Scientist: The target is an HPt domain-containing protein from Alphaproteobacteria, possibly just one domain of it. The site is a largely helical surface, and the starting design is a 69-residue minibinder.

Target sequence: MISWRCREDSMMLELQDLVQRLEATGRQILETPTQLDLHRDLLQLIHQISVLARAPDLPLFLRSGAKDIETSAVRVARTLEAPASPDLAEIVREMQASLEALRSAIERGRA

Starting binder sequence: SDEERADLLIFYMEIIFAIMENRGEDPDEEVRRGRERARRLDPPSRRRVERRIDELEREFERSQRRRRR

The predicted pose of the binder on its target:
């Protein structure tokens, strides 16, 4: 069906955009963990990825990756309330690893 | 500011309740943590956050009753 394929392609592009934005936000958080604008940006991205994690039109392996990102990004957000925490860098790196895995899955799915 | 922190905490709680509902998980620990965090805010901000958490709890309970029948 042409319409479902167009919708899936649109969600794939949105997922790629969210992955790129989450990667950038993660790097910025490591540089300036006390900045409330970055915290707000992260929460907005978590909201958007959570929608895709439930989208029935998104292939299961991508929804699974989106759920992994949802979990790790929530952990970063929880940690930002104590940005001097020594665990923040480790938690952000875990999110970044999940983002890399999802980016690779997206690229394989488009091949 | 405490107003901005309250806005962020409210947004976080809204996201958490949606995630817990989607996963079929109990939000009680996150609610406890959220209320504890709200206590560190000035009184107007604290009240605003607590009111929103109360609303989210009621919405979550209503949703769960419909699923249980």
């Amino acid at each position: 069906m042409i319409s479902w394929r167009c919708r899936e392609d649109s969600m794939m592009l949105e997922l790629q955009d969210l992955v790129q934005r989450l990667e950038a936000t993660g790097r910025q958080i490591l540089e300036t963990p006390t900045q409330l604008d970055l915290h707000r940006d992260l929460l907005q991205l978590i909201h958007q990825i959570s929608v895709l994690a439930r989208a029935p039109d998104l292939p299961l392996f991508l929804r699974s990756g989106a759920k992994d990102i949802e979990t790790s990004a929530v952990r970063v957000a929880r940690t930002l309330e104590a940005p001097a925490s020594p665990d923040l860098a480790e938690i952000v790196r875990e999110m970044q690893a999940s983002l890399e895995a999802l980016r690779s899955a997206i690229e394989r799915g488009r091949a | 500011s405490d107003e901005e922190r309250a806005d962020l905490l409210i947004f976080y709680m809204e996201i958490i309740f949606a995630i817990m509902e989607n996963r079929g998980e109990d939000p009680d620990e996150e609610v406890r943590r959220g209320r504890e965090r709200a206590r560190r805010l000035d009184p107007p901000s604290r009240r605003r956050v607590e009111r929103r958490i109360d609303e989210l709890e009621r919405e979550f309970e209503r949703s769960q009753r419909r699923r249980r029948r």

How do they meet?

Colleague: All structures and outcomes here come from computation, not laboratory measurement. On the binder's first helix, L8, F11, Y12 and I15 cover a patch including target L36, L43 and A77, while R23 pairs with target E70. On its second helix, E30 and R37 form salt bridges with target R78 and E81.

Scientist: Does replacing R with Q at position 23 and R with Y at 33 compromise recognition of the target?

Colleague: Yes, predicted recognition is compromised. Binder R23 has a salt bridge to target E70 and a hydrogen bond to T71, whereas the shorter, neutral glutamine only grazes that area. Y33 still lies against target R78, without the like charge, but binder Y12 loses its hydrogen bond there. Either replacement could be responsible.

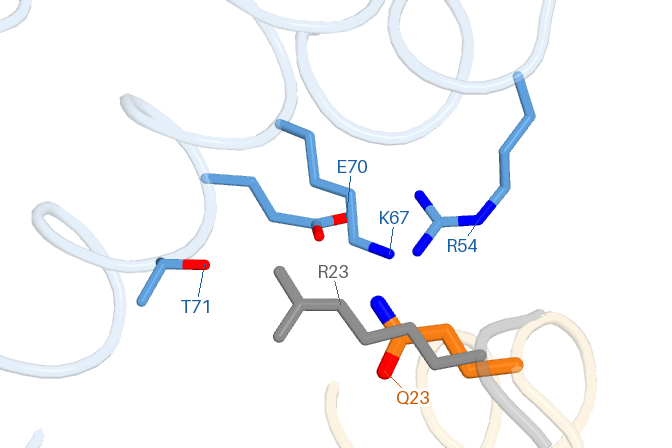
R to Q at position 23 near target K67, E70 and T71, with the old side chain gray, the new one orange and target residues blue. Each close-up shows one of several predicted models, with close polar atoms joined by dashes; some don't hold up in repeat predictions, and the text doesn't count them.

Scientist: Which direction does binding move with Y to I at position 12 and I to H at 19?

Colleague: Sharply downward, in the prediction. In the parent sequence, Y12 touches target L43, A77 and R78, and I19 rests on E70. The variant has no reliable placement, so its contacts cannot tell us which replacement hurts.

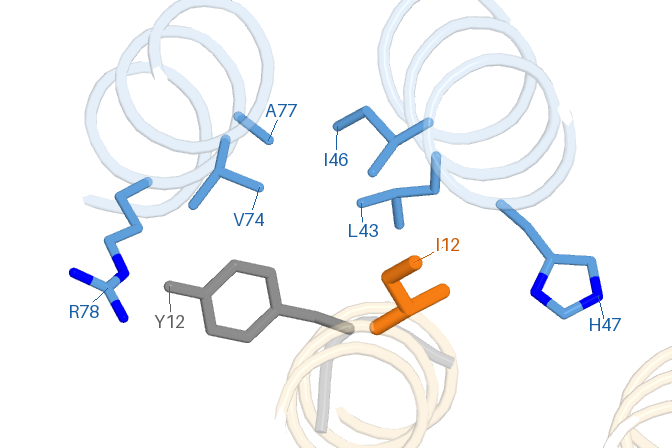
Y to I at position 12, with target L43, A77 and R78.

Scientist: Predict the consequence of F to E at position 11 and R to A at 33 for target engagement.

Colleague: Probably weaker engagement. E11 keeps the phenylalanine's contact with target L43 but loses Q44, and A33 no longer reaches R78. A charge beside a leucine is plausibly costly, though the two effects are not separated.

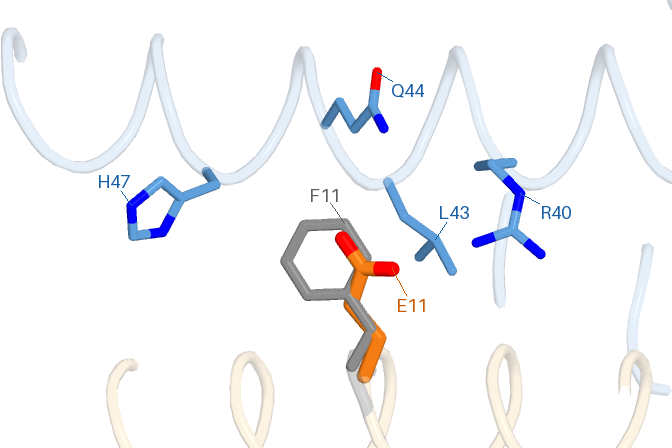
F to E at position 11, with target L43 and Q44.

Scientist: Explain what F to L at position 11 and I to V at 15 do to binding.

Colleague: They enhance predicted binding. L11 keeps target L43 and trades Q44 for R40, while V15 sits on I46 instead of L43 and H47. Smaller hydrophobic side chains may let the helix settle more comfortably. The pair is carried forward as the new parent sequence.

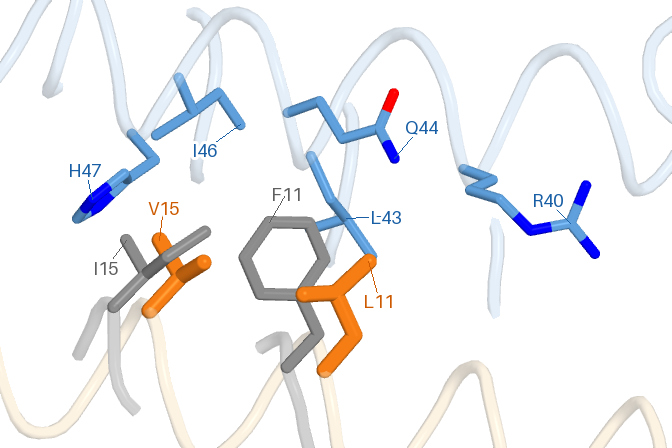
F to L at position 11 and I to V at 15, with target R40, L43 and I46.

Scientist: Do R to M at position 23 and R to K at 33 compromise recognition?

Colleague: Yes, severely, according to the prediction. Methionine gives up the bonds to target E70 and T71 and finds no lasting contact. K33 makes none either, but R33 in this parent sequence merely sits near the like-charged target R78, so position 23 is the likelier cause.

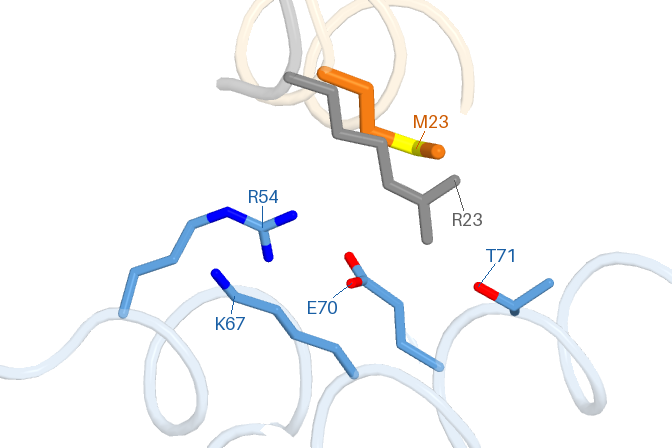
R to M at position 23, with target E70 and T71.

Scientist: Which way does binding move with L to T at position 8, L to F at 9 and R to F at 23?

Colleague: Predicted binding falls steeply. Of the leucine's target partners L36, H39 and R40, the more polar T8 keeps only L36. F9 gains contact with target E81, but F23 leaves E70 and T71 for R54. Both ends of the helix lose contacts, so blame is hard to assign.

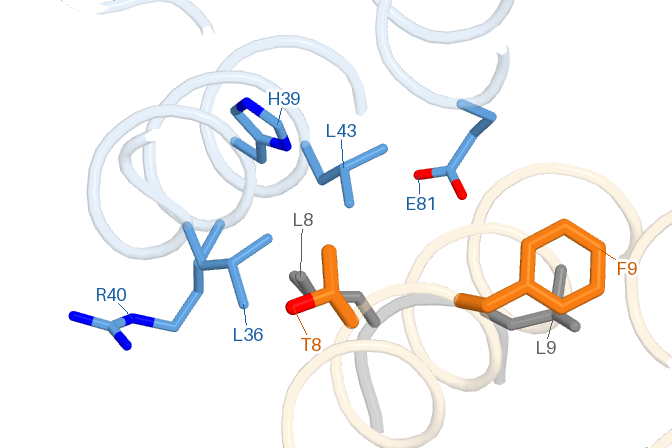
L to T at position 8 and L to F at 9, with target L36, H39, R40 and E81.

Scientist: What do you predict for Y to H at position 12 with R to F at 33?

Colleague: Probably weaker engagement. H12 touches target L43, A77 and R78 just as the tyrosine does, and F33 adds packing against R78 and E81. The contacts don't explain the decline.

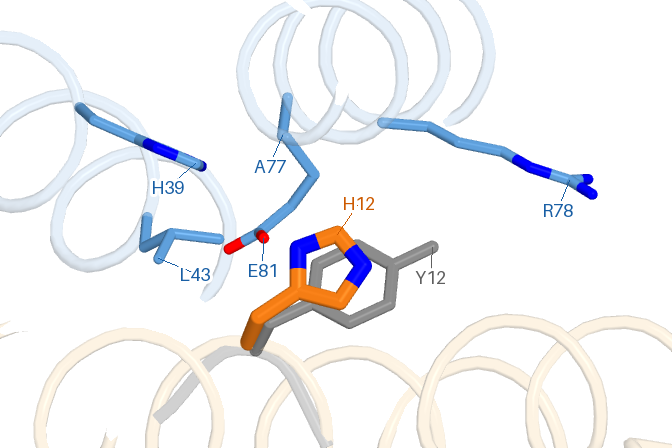
Y to H at position 12, with target L43, A77 and R78.

Scientist: Explain the effect of V to I at position 15 and N to D at 22.

Colleague: They are predicted to impair binding. I15 adds target L43 and H47 to the valine's contact with I46, and D22 adds a salt bridge to R54, which the asparagine only leans on. More contacts evidently need not mean a better fit.

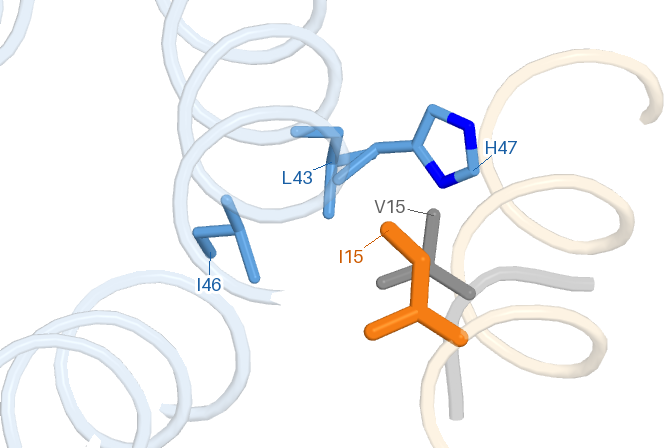
V to I at position 15, with target L43, I46 and H47.

Scientist: Is recognition compromised by E to D at position 4 and L to F at 8?

Colleague: Yes, predicted recognition suffers badly. D4 preserves the contact with target L36, but F8 abandons L36 and R40, touching H39 and L43 instead. The ring may be too bulky for the leucine's place.

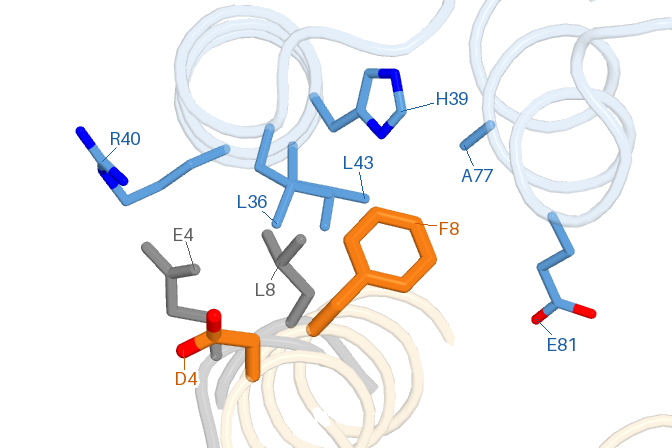
L to F at position 8 and E to D at 4, with target L36, H39, R40 and L43.

Scientist: Where does binding go with N to D at position 22 and R to K at 67?

Colleague: Downward, as modelled. D22 still rests on target R54, this time without a salt bridge. Binder position 67, on the third helix, stays clear of the target either way. Both variants carrying D22 fall behind, which suggests that a nearby arginine does not guarantee a gain from an acid.

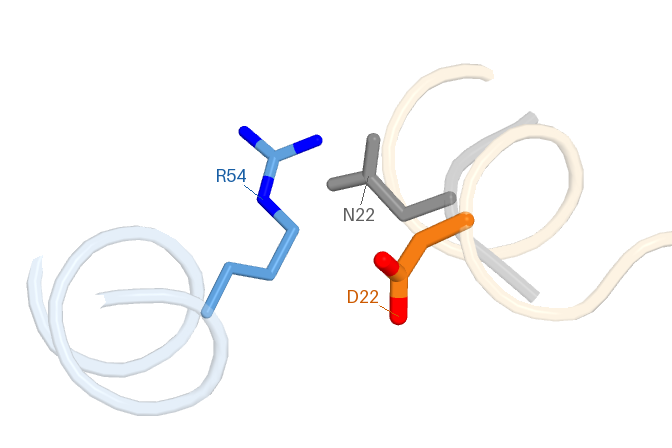
N to D at position 22, with target R54.

Scientist: Predict the consequence of E to D at position 4 and L to Q at 9.

Colleague: Probably little change in engagement, and the parent sequence stays. D4 lets go of target L36, and neither residue at position 9 holds a contact. Both positions seem tolerant, which points to F8 as the trouble in the earlier variant with D4.

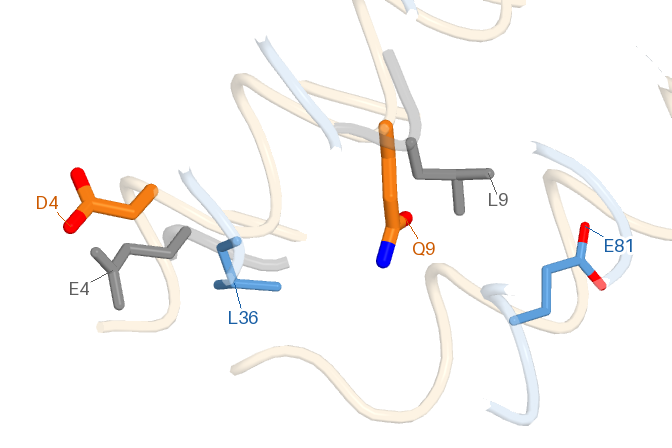
E to D at position 4 and L to Q at 9, with target L36 and E81.

Scientist: What do L to E at position 8 and L to V at 9 do to binding?

Colleague: They greatly impair predicted binding, leaving no dependable arrangement of the complex. L8 normally nestles against target L36, H39 and R40, while L9 has no steady partner. Putting a charge into that packed spot is the likelier problem.

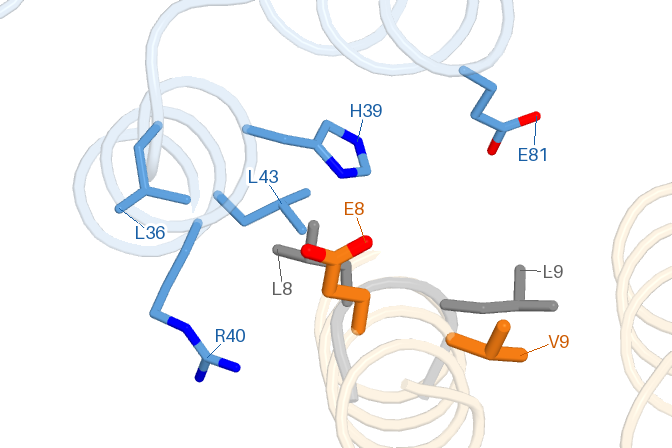
L to E at position 8 and L to V at 9, with target L36, H39 and R40.

Scientist: Do I to R at position 19, N to E at 22 and R to K at 37 compromise recognition?

Colleague: Yes, heavily, in the prediction. R19 bonds to target E70 and T71, E22 pairs with R54 and K67, and K37 keeps the bridge to E81. But the binder shifts: its L8 loses target H39, L11 loses L43, and R23 loses its bridge to E70. The new charge pairs apparently cannot make up for the disturbed fit.

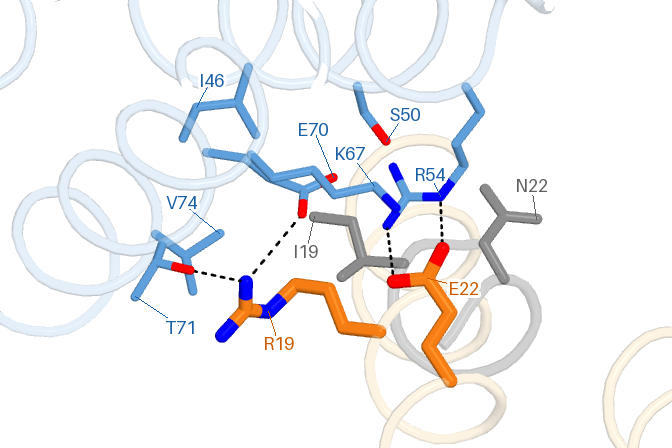
I to R at position 19 and N to E at 22, with target R54, K67, E70 and T71.

Scientist: Which direction does binding take with I to M at position 19 and R to Q at 33?

Colleague: The prediction points downward. M19 keeps the isoleucine's contact with target E70 and adds V74, while Q33 removes the like charge near R78 without making a contact. Both look harmless, so the cause is unclear.

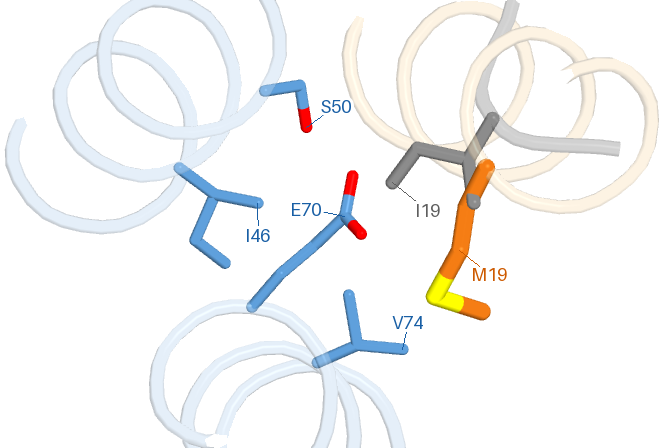
I to M at position 19, with target E70 and V74.

Scientist: Predict what R to K at position 23 and E to I at 30 mean for engagement.

Colleague: Probably much weaker engagement. K23 keeps the hydrogen bond to target T71 but, despite its charge, loses the bridge to E70. I30 cannot pair with target R78 and hardly reaches it. Two salt bridges vanish together, and either could matter.

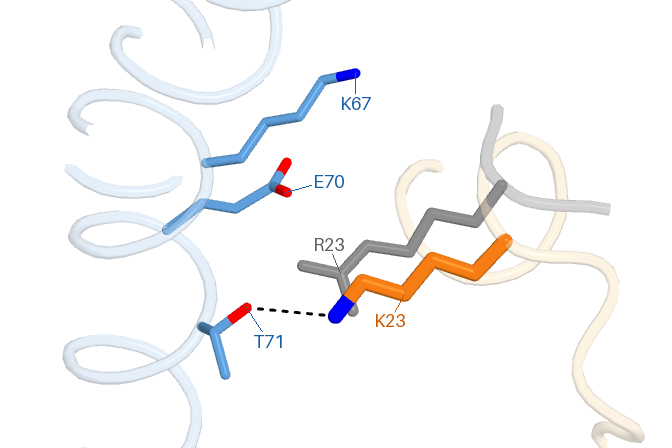
R to K at position 23, with target E70 and T71.

Scientist: Explain how L to F at position 8 and L to I at 9 affect binding.

Colleague: They impair predicted binding markedly. Here F8 touches target L36 and R40 but misses H39, and position 9 still has no partner. A second large drop with F8 strengthens the inference that a ring fits poorly there.

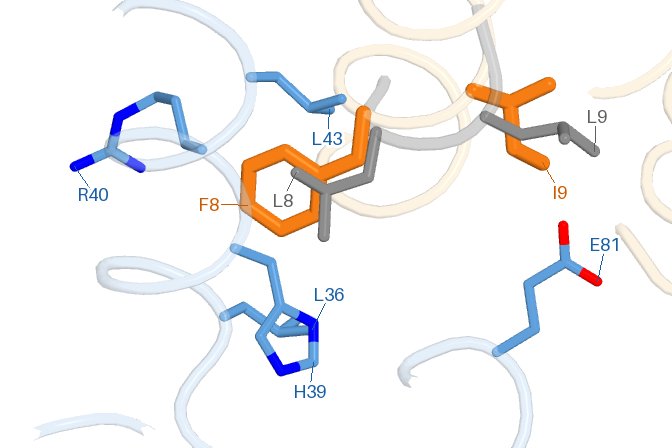
L to F at position 8 and L to I at 9, with target L36, H39 and R40.

Scientist: Do A to D at position 18, R to W at 23 and E to D at 30 compromise recognition?

Colleague: No, predicted recognition improves. W23 gives up the salt bridge, but its ring NH can donate a hydrogen bond to target E70 while it covers T71 and V74. D30 retains the bridge to R78, and D18, where alanine makes no contact, brushes H47. Binder I19 also gains target I46 and V74. No replacement earns the credit alone, and all three enter the parent sequence.

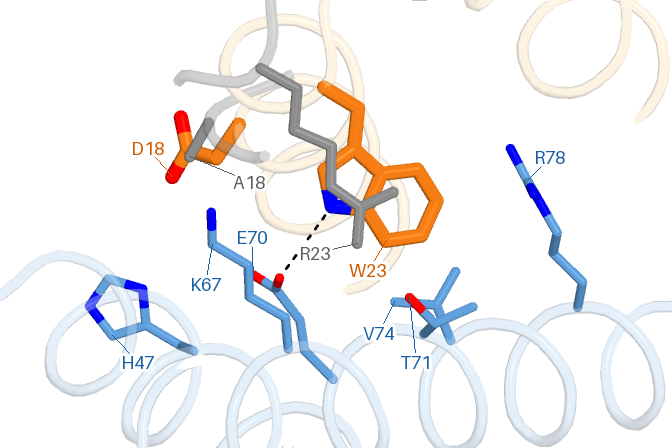
R to W at position 23 and A to D at 18, with target H47, E70, T71 and V74.

Scientist: Which way does binding move with W to R at position 23 and E to D at 50?

Colleague: It stays roughly flat in the prediction, so the parent sequence keeps W23. Arginine restores the bonds to target E70 and T71, and binder D18 pairs with R54, while I19 loses I46 and V74. Position 50, on the third helix, makes no contact. Tryptophan alone therefore probably doesn't account for the preceding gain.

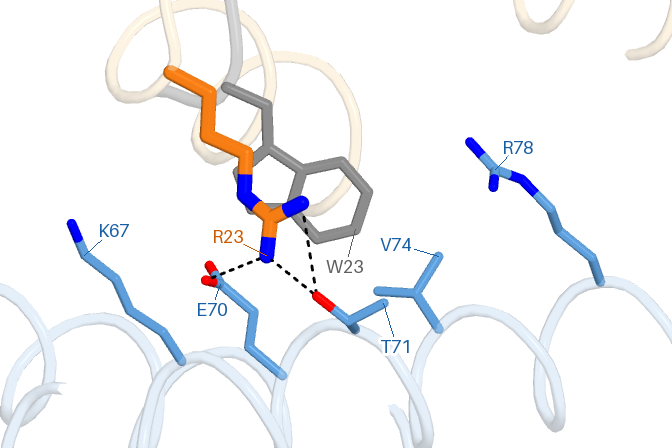
W to R at position 23, with target E70, T71 and V74.

Scientist: Predict the consequence of L to V at position 8 and F to L at 17.

Colleague: Probably stronger engagement. V8 keeps target L36 and R40 while releasing H39, and position 17 has no steady contact before or after. Elsewhere, binder Y12 gains target R78, W23 gains K67, and I19 trades I46 and E70 for S50. A compact hydrophobic residue at 8 may help the helix seat itself, though L17 could contribute indirectly. Both are kept.

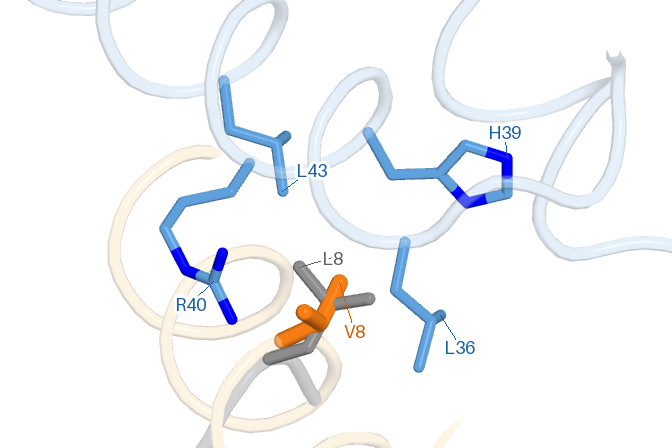
L to V at position 8, with target L36, H39 and R40.

Scientist: Which design is best overall?

Colleague: That last variant, with a confidently modelled interface and predicted binding far above the start. It carries V8, L11, V15, L17, D18, W23 and D30.

Final binder sequence: SDEERADVLILYMEVILDIMENWGEDPDEDVRRGRERARRLDPPSRRRVERRIDELEREFERSQRRRRR

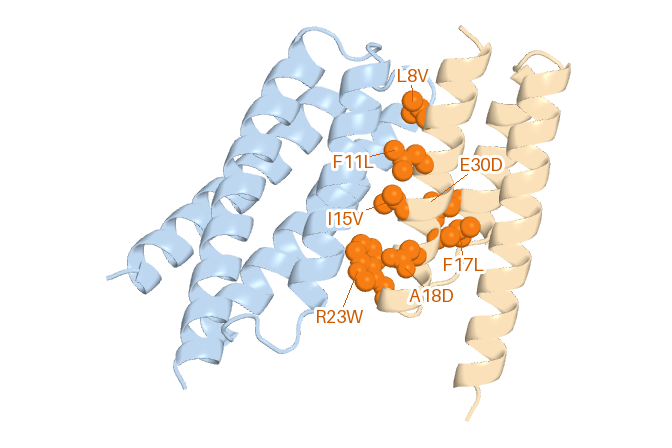
The final complex, with the target pale blue, the binder pale orange and side chains that differ from the start as orange spheres.

Scientist: So what does this target want from a binder?

Colleague: The predictions favor modest aliphatic side chains along the first helix: V8 against target L36 and R40, L11 against R40 and L43, V15 on I46, and I19 on S50 and V74. Among them, they favor keeping Y12 across target L43, A77, R78 and E81.

At binder position 23, they favor tryptophan or arginine, both able to bond to target E70 while reaching T71. Around the edge, the favored design pairs acids at 18 and 30 with target R54 and R78, rests a neutral N22 on R54, and bonds R37 to the backbone of E81.

They disfavor variants with a ring or polar side chain at 8, a charge at 11 or 19, an acid at 22, or glutamine, methionine, phenylalanine or lysine at 23. Since replacements come in groups, these preferences are inferences, and extra contacts or salt bridges alone are no guide to better predicted binding.